The target is phosphinothricin acetyltransferase, a bacterial enzyme that inactivates the herbicide phosphinothricin by acetylating it. The binder is a 78-residue minibinder built mostly of helices. Structures and outcomes alike are a model's computed predictions, and no experiment has checked them.

Target sequence: MSIRPATQDDAAAIAAIYNPYIRDTVITFEYDEVSAAEIAARIAKVQQHFDWLVLEEAGRIVGYAYYGKFRERKAYDGTVETSIYLVGDASGQGRGRRLYAALLEAIKAKGFREVIGCLALPNEASVALHEKMGFAKVGHFPGVGFKFGRFVDVGFWQLSVGNSE

Starting binder sequence: SNSEDVSERLKRPEELAAMMREFRENIAELKRSGRVAFYRSQIEKMAAQLQRHAEKFPDDAEVQRVLRQLLADVEAAQ

This is the structural model for those sequences.
């Protein structure tokens, strides 16, 4: 088992993890599945200033995580938003915790201060993971998403990693 | 009803009917607020998906009843 930076060659495996979430869940608000070429382009863009990591087990990518700008205005530049996805049935194996811990270390090493997780709700597994990593719920937006014919709540969890003292 | 993906819920006729009933309520809300156009393509895509799954339960009276009501609502929203 290893955690490492993504490469362009990982794009097809990452798309294969992500597309079922697009097709079958509210966990992502994307509507249309993405090609490997689109994922490769996203990896390259993220890696200009941020990190995209993969979790590999026995030569197979079983999860990925990345982060980027929380918002565009420069006053937000010390704050990042994370995304983490695991192959469909990864719960109960500690994969999410290990991958997120590595991502948080990468975020801290780049000097960022605040980390935001944006979760479609309900999502007990993701809420539990974020809270186990030390995030606290800081916001709840009722009905801001629409997917599968229903309005979807979004919650925000926050963790401070940049203690200047 | 929370972390289970939509494809698994669509395989169970009671869940399928519940999803169709919820969708009908949301279409009605969008009609009342004048917001159907914001979501028209997603309404059409979801209606088609629900219809495909409902056709796998042709003998389930509740599924078929709610499907007919949903398709009428979607047509009226166009």
């Amino acid at each position: 088992m290893s955690i490492r930076p993504a490469t362009q060659d990982d794009a097809a495996a990452i798309a294969a993890i992500y597309n079922p979430y697009i097709r079958d869940t509210v966990i992502t608000f994307e509507y249309d599945e993405v090609s490997a070429a689109e994922i490769a382009a996203r990896i390259a863009k993220v890696q200009q200033h941020f990190d995209w990591l993969v979790l590999e087990e026995a030569g197979r990518i079983v999860g990925y995580a990345y982060y980027g700008k929380f918002r565009e205005r420069k006053a937000y530049d010390g704050t990042v938003e994370t995304s983490i996805y695991l192959v469909g049935d990864a719960s109960g194996q500690g994969r999410g915790r290990r991958l997120y811990a590595a991502l948080l270390e990468a975020i801290k090493a780049k000097g960022f201060r605040e980390v935001i997780g944006c979760l479609a709700l309900p999502n007990e597994a993701s809420v539990a993971l974020h809270e186990k990593m030390g995030f606290a719920k800081v916001g709840h937006f009722p009905g801001v998403g629409f997917k599968f014919g229903r309005f979807v709540d979004v919650g925000f969890w926050q963790l401070s990693v940049g203690n200047s003292e | 009803s929370n972390s289970e993906d939509v494809s698994e819920r669509l395989k169970r006729p009671e869940e399928l009917a519940a999803m169709m009933r919820e969708f009908r309520e949301n279409i009605a809300e969008l009609k009342r607020s004048g917001r159907v156009a914001f979501y028209r393509s997603q309404i059409e895509k979801m209606a088609a998906q629900l219809q495909r799954h409902a056709e796998k339960f042709p003998d389930d009276a509740e599924v078929q009843r709610v499907l007919r009501q949903l398709l009428a609502d979607v047509e009226a929203a166009q």

The site on the target combines three kinds of surface. Strand residues F146, K147, R150 and F151, with F148 and G149 in a loop beside them, offer aromatic rings, positive charge and exposed backbone. A helix supplies I22, R23 and D24, and nearby loops add T25, V26, Y31, D32, P122 and D153. In the starting pose, the binder's helix 2 lies along the strand residues, its helix 3 reaches F146, F148 and Y31, and its N-terminal end sits near D24. This design is the first baseline, and each variant is compared with the baseline of the moment.

Problem: Binder residue N26 sits on helix 2, facing the target's strands. What does the mutation N26Y do?

Solution: The modelled interface deteriorates badly, and the baseline stays. In the baseline, N26's side chain hydrogen-bonds to the backbone of target G149 and rests against F151. With Y26 the model finds no reliable placement, so no new contacts can be read. Tyrosine lacks asparagine's compact amide, and losing that group may be what hurts.

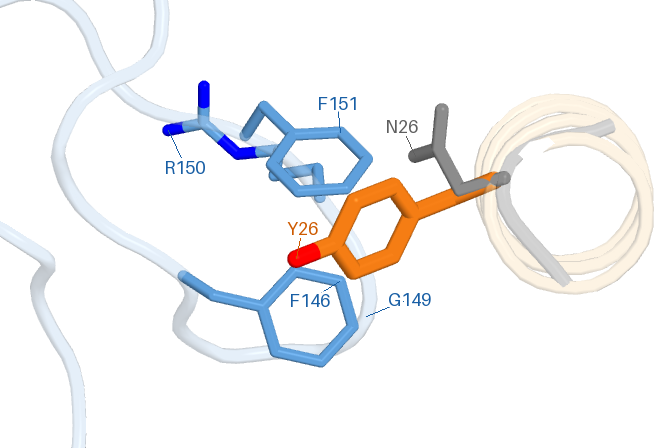
N26Y in close-up, laid onto the earlier design's pose, with the old side chain gray, the new one orange and target residues F146, G149, R150 and F151 blue. Each close-up shows one of several predicted models, with close polar atoms joined by dashes; some don't hold up in repeat predictions, and the text doesn't count them.

Problem: Two helix 2 positions on the binder are trimmed together, E22A and N26G. How does the variant fare?

Solution: It brings a large predicted loss, and the baseline is kept. E22 lies against target R150, its opposite in charge, while N26 holds the G149 backbone and touches F151. Alanine and glycine can offer neither the charge nor the amide, which probably matters, but the pair cannot be separated. The variant's pose is too uncertain to read.

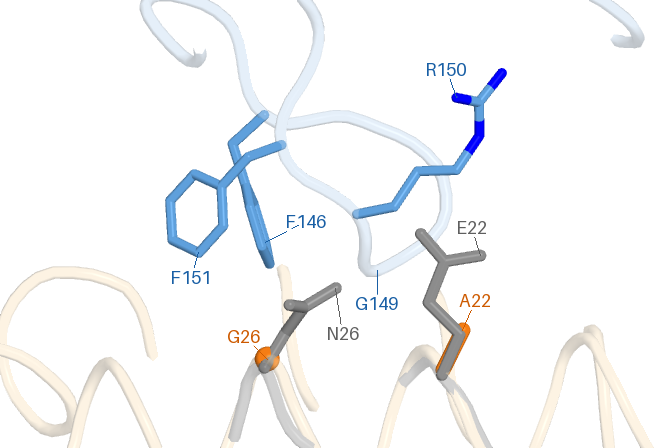
E22A and N26G laid onto the earlier design's pose, beside target residues F146, G149, R150 and F151.

Problem: Near the binder's N-terminus, N2S changes a loop residue and S7A changes one on helix 1. What follows?

Solution: The modelled interface is about as good as before, and the baseline does not change. N2 leans on target E124, and S2 makes only slight contact there. S7 has a faint contact with target D24, and A7 sits more firmly against it. One small loss and one small gain may simply offset each other.

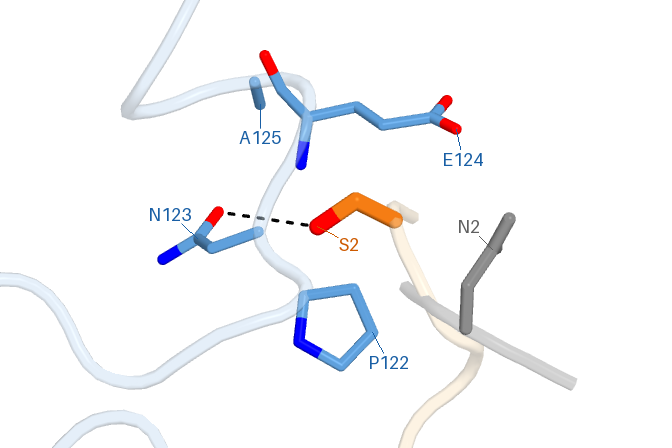
N2S, with the old binder laid onto the new pose, near target residues P122, N123, E124 and A125.

Problem: F23 is on the binder's helix 2. What if its ring is exchanged for a more polar one, F23H?

Solution: The prediction falls sharply, so the baseline remains. F23 covers target G149 in the baseline, whereas the H23 variant has no trustworthy pose. Histidine keeps a ring but is more polar than phenylalanine, which probably suits this contact less well.

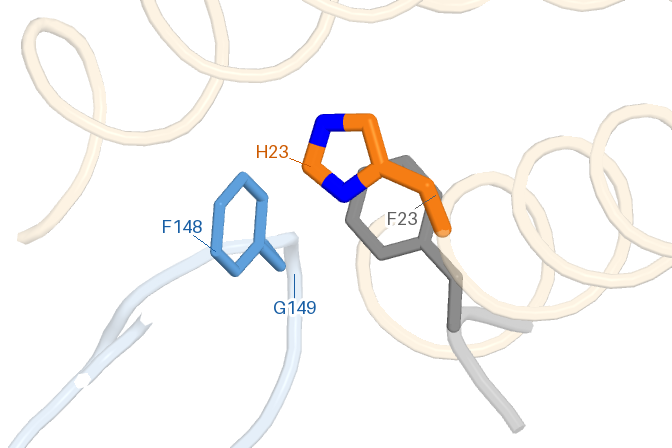
F23H in close-up, with target residues F148 and G149.

Problem: The same stretch of the binder's helix 2 takes two mutations at once, E22R and F23I. What is the effect?

Solution: The interface is predicted to be much worse, and the variant is dropped. E22 sits against target R150 and F23 against G149, but no dependable contacts can be read for the new pair. R22 would bring positive charge towards positive R150, a likely source of repulsion. F23I also removes an aromatic ring, so the blame cannot be assigned.

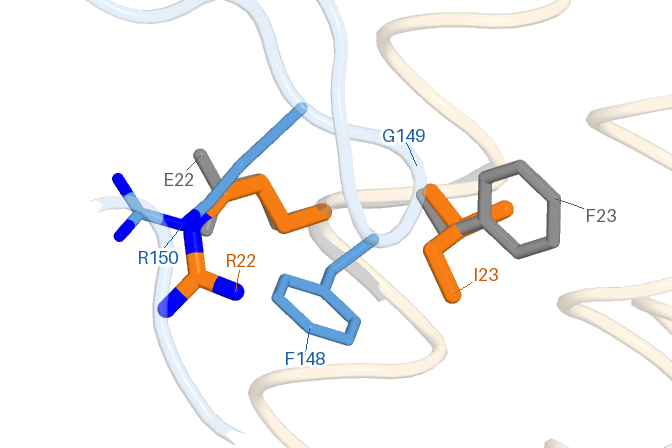
E22R and F23I laid onto the earlier design's pose, with target residues F148, G149 and R150.

Problem: Two charged binder residues become uncharged: D5S in the N-terminal loop and R9L on helix 1. Does the interface change?

Solution: Yes, the modelled interface improves, and this variant becomes the baseline. D5 sits close to target D24, negative beside negative, and R9 lies near R150, positive beside positive. S5 now hydrogen-bonds to D24, while L9 has no steady target contact. S7 also gains hydrogen bonds to D24, and M19 now rests on R150. Relief of like-charge repulsion is a reasonable explanation, though the two mutations are not tested apart.

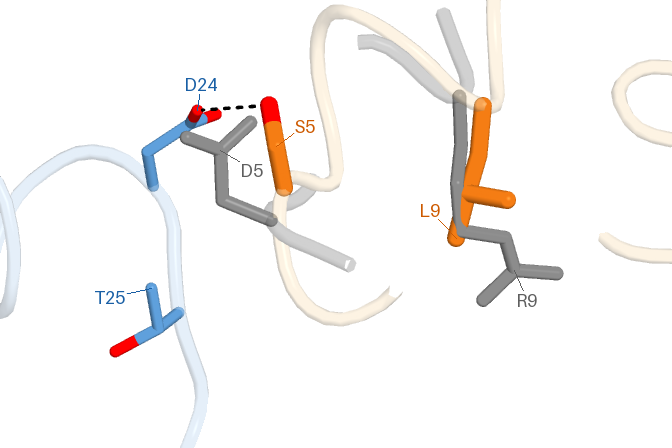
D5S and R9L in close-up, with target residues D24 and T25.

Problem: V6 opens the binder's helix 1. What happens when it is enlarged, V6F?

Solution: A predicted loss, plain but not drastic, leaves the baseline in place. V6 bonds to target D24 through its backbone and touches D24 and F148. F6 keeps both neighbours but has fewer backbone hydrogen bonds to D24. Elsewhere, S5 loses its hydrogen bond to D24 and M19 its contact with R150. The bulkier ring may crowd this edge.

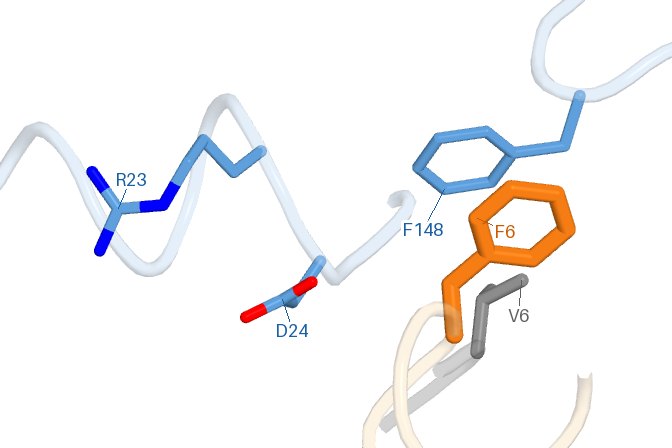
V6F in close-up, with target residues R23, D24 and F148.

Problem: Now one mutation falls on the binder's helix 2, M19Q, and another on helix 3, K45Y. What is the result?

Solution: The modelled interface deteriorates heavily, and the baseline is retained. M19 lies on target R150, and K45 is only lightly in contact with D32. The variant's placement is unreliable, so its contacts say nothing. K45Y removes a positive charge near a negative residue, which may contribute, but M19Q could equally be responsible.

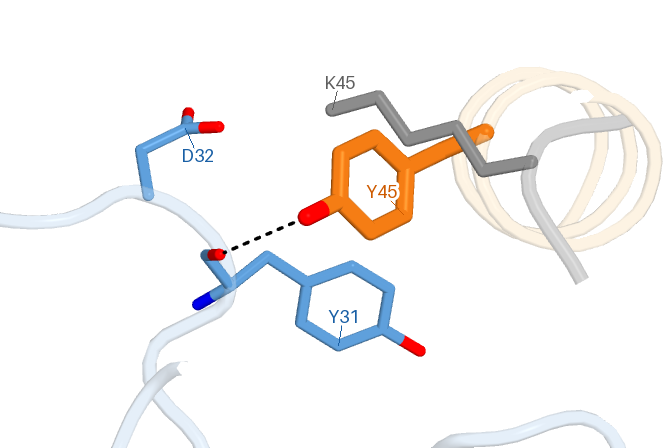
K45Y in close-up, with target residues Y31 and D32.

Problem: M46 sits on the binder's helix 3. What does a small polar replacement, M46S, do?

Solution: It gives a large predicted gain and becomes the baseline. M46 only rests against target F148, while S46 keeps that contact and its side chain hydrogen-bonds to the backbone of F148 and G149. The whole pose shifts: V6 now meets V26, L10 meets F148 and F23 meets F146, while S5 and V6 lose their contacts with D24. Serine's small size probably lets the surfaces sit closer.

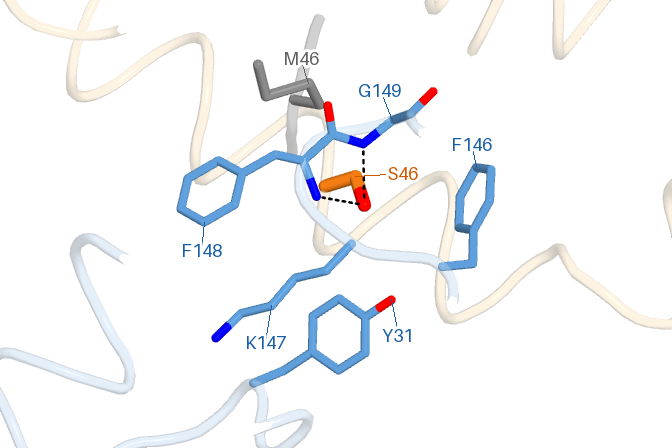
M46S in close-up, with target residues Y31, F146, K147, F148 and G149.

Problem: The binder's new serine on helix 3 is itself replaced by a longer, charged residue, S46E. What changes?

Solution: The prediction worsens greatly, and S46 stays. E46 still hydrogen-bonds to the backbone of target F148 and G149 and still touches F148, so its own contacts do not explain the drop. The pose shifts, however. V6 loses V26, L10 loses F148 and Y39 loses F151, while S5, V6 and S7 turn back to D24. Glutamate's greater size is a likely cause.

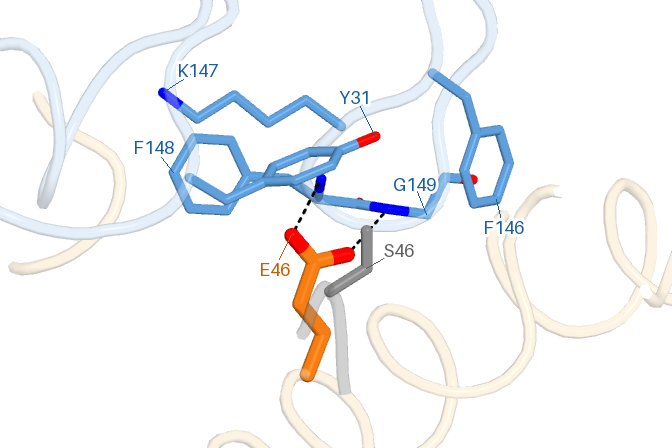
S46E in close-up, with target residues Y31, F146, K147, F148 and G149.

Problem: M19L on the binder's helix 2 is paired with E44R on helix 3. How does this variant compare?

Solution: The modelled interface improves, and both mutations are carried forward. L19 rests on target R150 just as M19 does, and neither E44 nor R44 has a steady target contact. The binder's R52 even loses a hydrogen bond to the backbone of R23. The contacts do not account for this gain, nor show which mutation brings it.

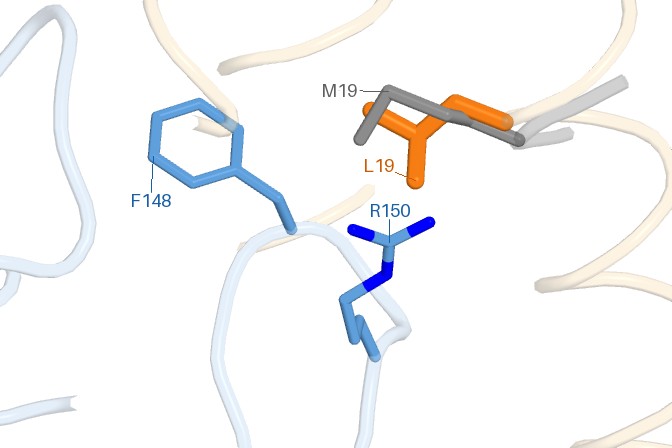
M19L in close-up, with target residues F148 and R150.

Problem: Three mutations spread over the binder come together: S3N in the N-terminal loop, E15G on helix 2 and V63A on helix 4. What do they do as a set?

Solution: There is a further predicted gain, and the set joins the baseline. N3 grazes target P122 as S3 does, and positions 15 and 63 have no steady target contact before or after. The new contacts are made by their neighbours: N2 and V6 now touch R150, and E4 hydrogen-bonds to it through its backbone. Why these mutations have that effect is unclear, and none can be credited alone.

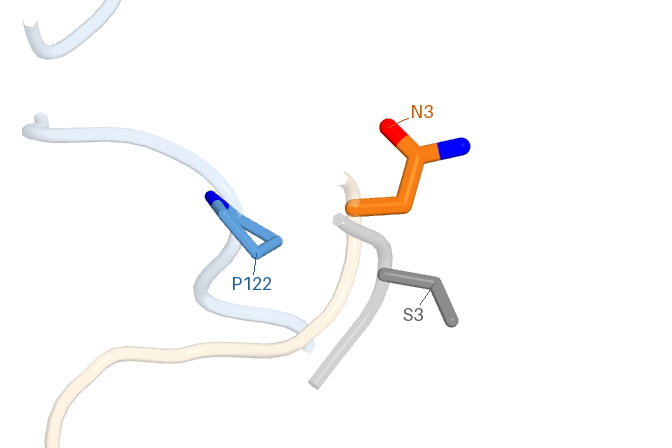
S3N in close-up, with target residue P122.

Problem: Two residues of the binder's N-terminal loop change, N2S and E4L. Does it matter?

Solution: Hardly: the prediction is level with the baseline, which stands. S2 has a weaker contact with target R150 than N2 does. L4 keeps E4's hydrogen bond to R150, as it can, because that bond comes from the binder's backbone rather than the side chain.

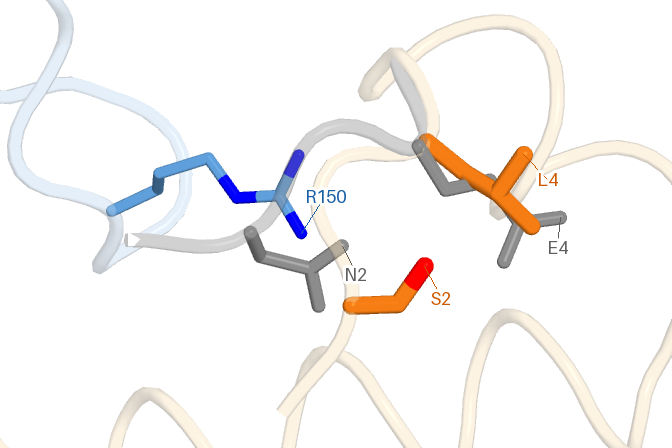
N2S and E4L in close-up, with target residue R150.

Problem: S5, in the same binder loop, becomes greasier in S5V. What is the outcome?

Solution: Little moves in the prediction, and the baseline keeps its serine. S5 now has only faint contacts with target P122 and R150, and V5 keeps just the one with P122. A side chain that contributes so little is probably easy to exchange.

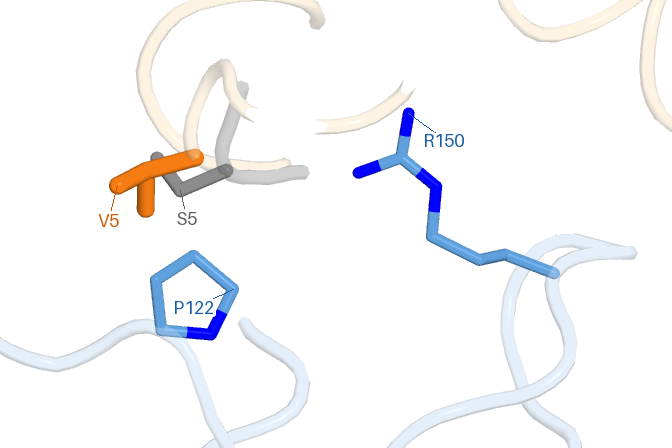
S5V in close-up, with target residues P122 and R150.

Problem: The binder's helix 1 gains a charge through L10R, and helix 3 changes through Q42H. What happens?

Solution: The modelled interface is far worse, and the baseline holds. L10 touches target D24 and F148; R10 forms a salt bridge with D24 but loses F148. H42 keeps F146 but loses Y31. The pose shifts, costing N2 and E4 their contacts with R150 and V6 its contact with V26. Long, charged arginine is probably a poor substitute beside F148, though Q42H may share the blame.

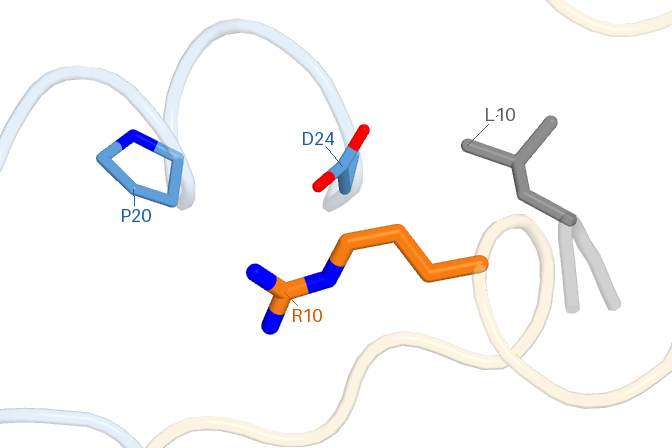
L10R, with the old binder laid onto the new pose, near target residues P20 and D24.

Problem: V6L on the binder's helix 1 is combined with Q42G on helix 3. How does the pair do?

Solution: It scarcely alters the prediction, so the baseline is unchanged. L6 keeps target F148 and picks up T25, but gives up V26 and R150. G42 is left with only slight contact with Y31 and F146. N2 and E4 lose R150, and H53 loses D24. So many losses would suggest a weaker result, and the contacts do not explain why none is predicted.

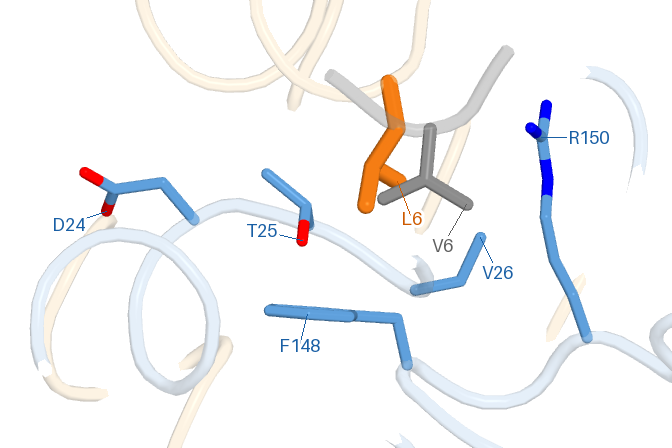
V6L in close-up, with target residues D24, T25, V26, F148 and R150.

Problem: F23Y adds a hydroxyl group on the binder's helix 2, while Q42L makes helix 3 greasier. What is the effect?

Solution: A severe predicted loss rules the variant out. F23 touches target F146 and G149, but Y23 keeps only G149. L42 holds on to both of Q42's neighbours, Y31 and F146. Elsewhere, N2 loses R150 and I43 loses F146. The added polar group may fit poorly beside F146, although the paired mutation leaves this unproven.

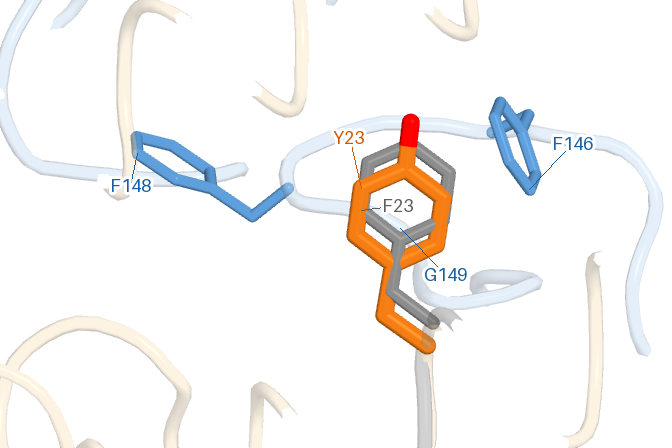
F23Y in close-up, with target residues F146, F148 and G149.

Problem: N2S returns in the binder's N-terminal loop, this time with N26L on helix 2. Where does the prediction go?

Solution: It goes down, by a plain margin, and the baseline survives. L26 touches target F146 and F151 but cannot make N26's hydrogen bond to the G149 backbone. S2 has no steady contact. E22 loses R150, L30 loses F151 and S46 loses its bond to G149, while S7 and Q49 gain contacts with D24 and Y31. The missing amide is a likely factor, but N2S is present too.

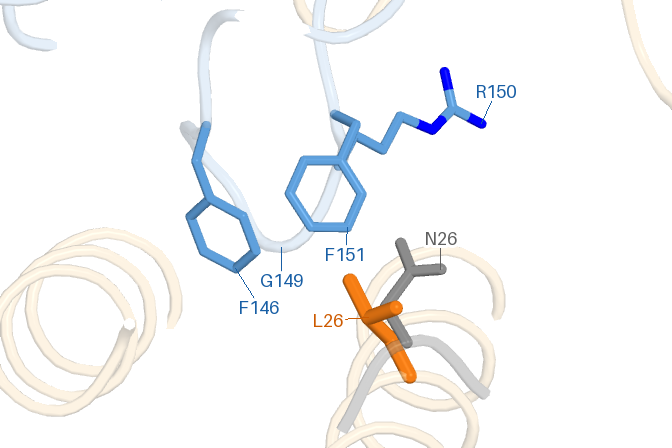
N26L in close-up, with target residues F146, G149, R150 and F151.

The best design overall is therefore the baseline set by S3N, E15G and V63A, which also carries D5S, R9L, M46S, M19L and E44R. Its modelled interface is confident and far better than the start's.

Final binder sequence: SNNESVSELLKRPEGLAALMREFRENIAELKRSGRVAFYRSQIRKSAAQLQRHAEKFPDDAEAQRVLRQLLADVEAAQ

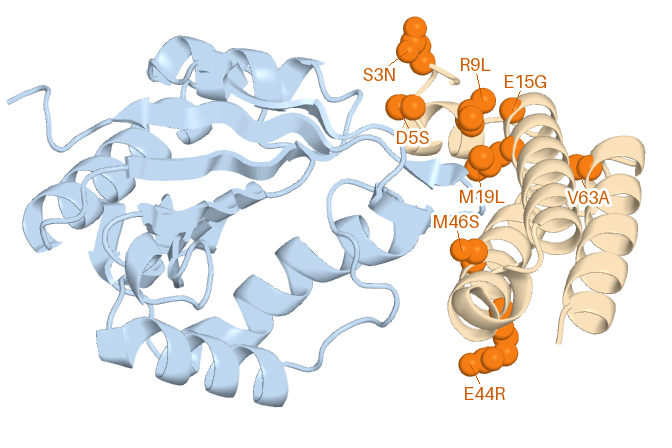
The whole final complex, with the target pale blue, the binder pale orange and the side chains that differ from the start shown as orange spheres.

What does this target want from a binder? The predictions favor small polar side chains where the backbone of F148 and G149 is exposed. Serine at binder position 46 is the clearest case, since both methionine and glutamate there are predicted to be much worse. Asparagine at position 26 does a similar job, and every replacement tried is predicted to lose, though only tyrosine is tested alone.

Beside the target's F146 and G149, position 23 favors phenylalanine: histidine alone is much worse, and isoleucine and tyrosine fail in company. L30, Y39 and I43 add greasy or aromatic contact with the strand residues, but they are never varied. L10 suits the area around F148, while arginine there fares badly alongside Q42H.

Charge should complement the target. E22 pairs with R150, K45 with D32, and H53 hydrogen-bonds to D24. Like charges near D24 and R150 are best avoided, as the joint gain from D5S and R9L suggests. Yet a new salt bridge does not guarantee a better prediction, as L10R shows.

Position 6 favors a modest greasy residue: valine works, leucine holds level alongside Q42G, and phenylalanine is worse. Positions 2, 4 and 5 look more forgiving. The advice, then, is to protect the hydrogen bonds to the F148 and G149 backbone, keep F23 against its neighbours, match the charges, and avoid bulk at position 46.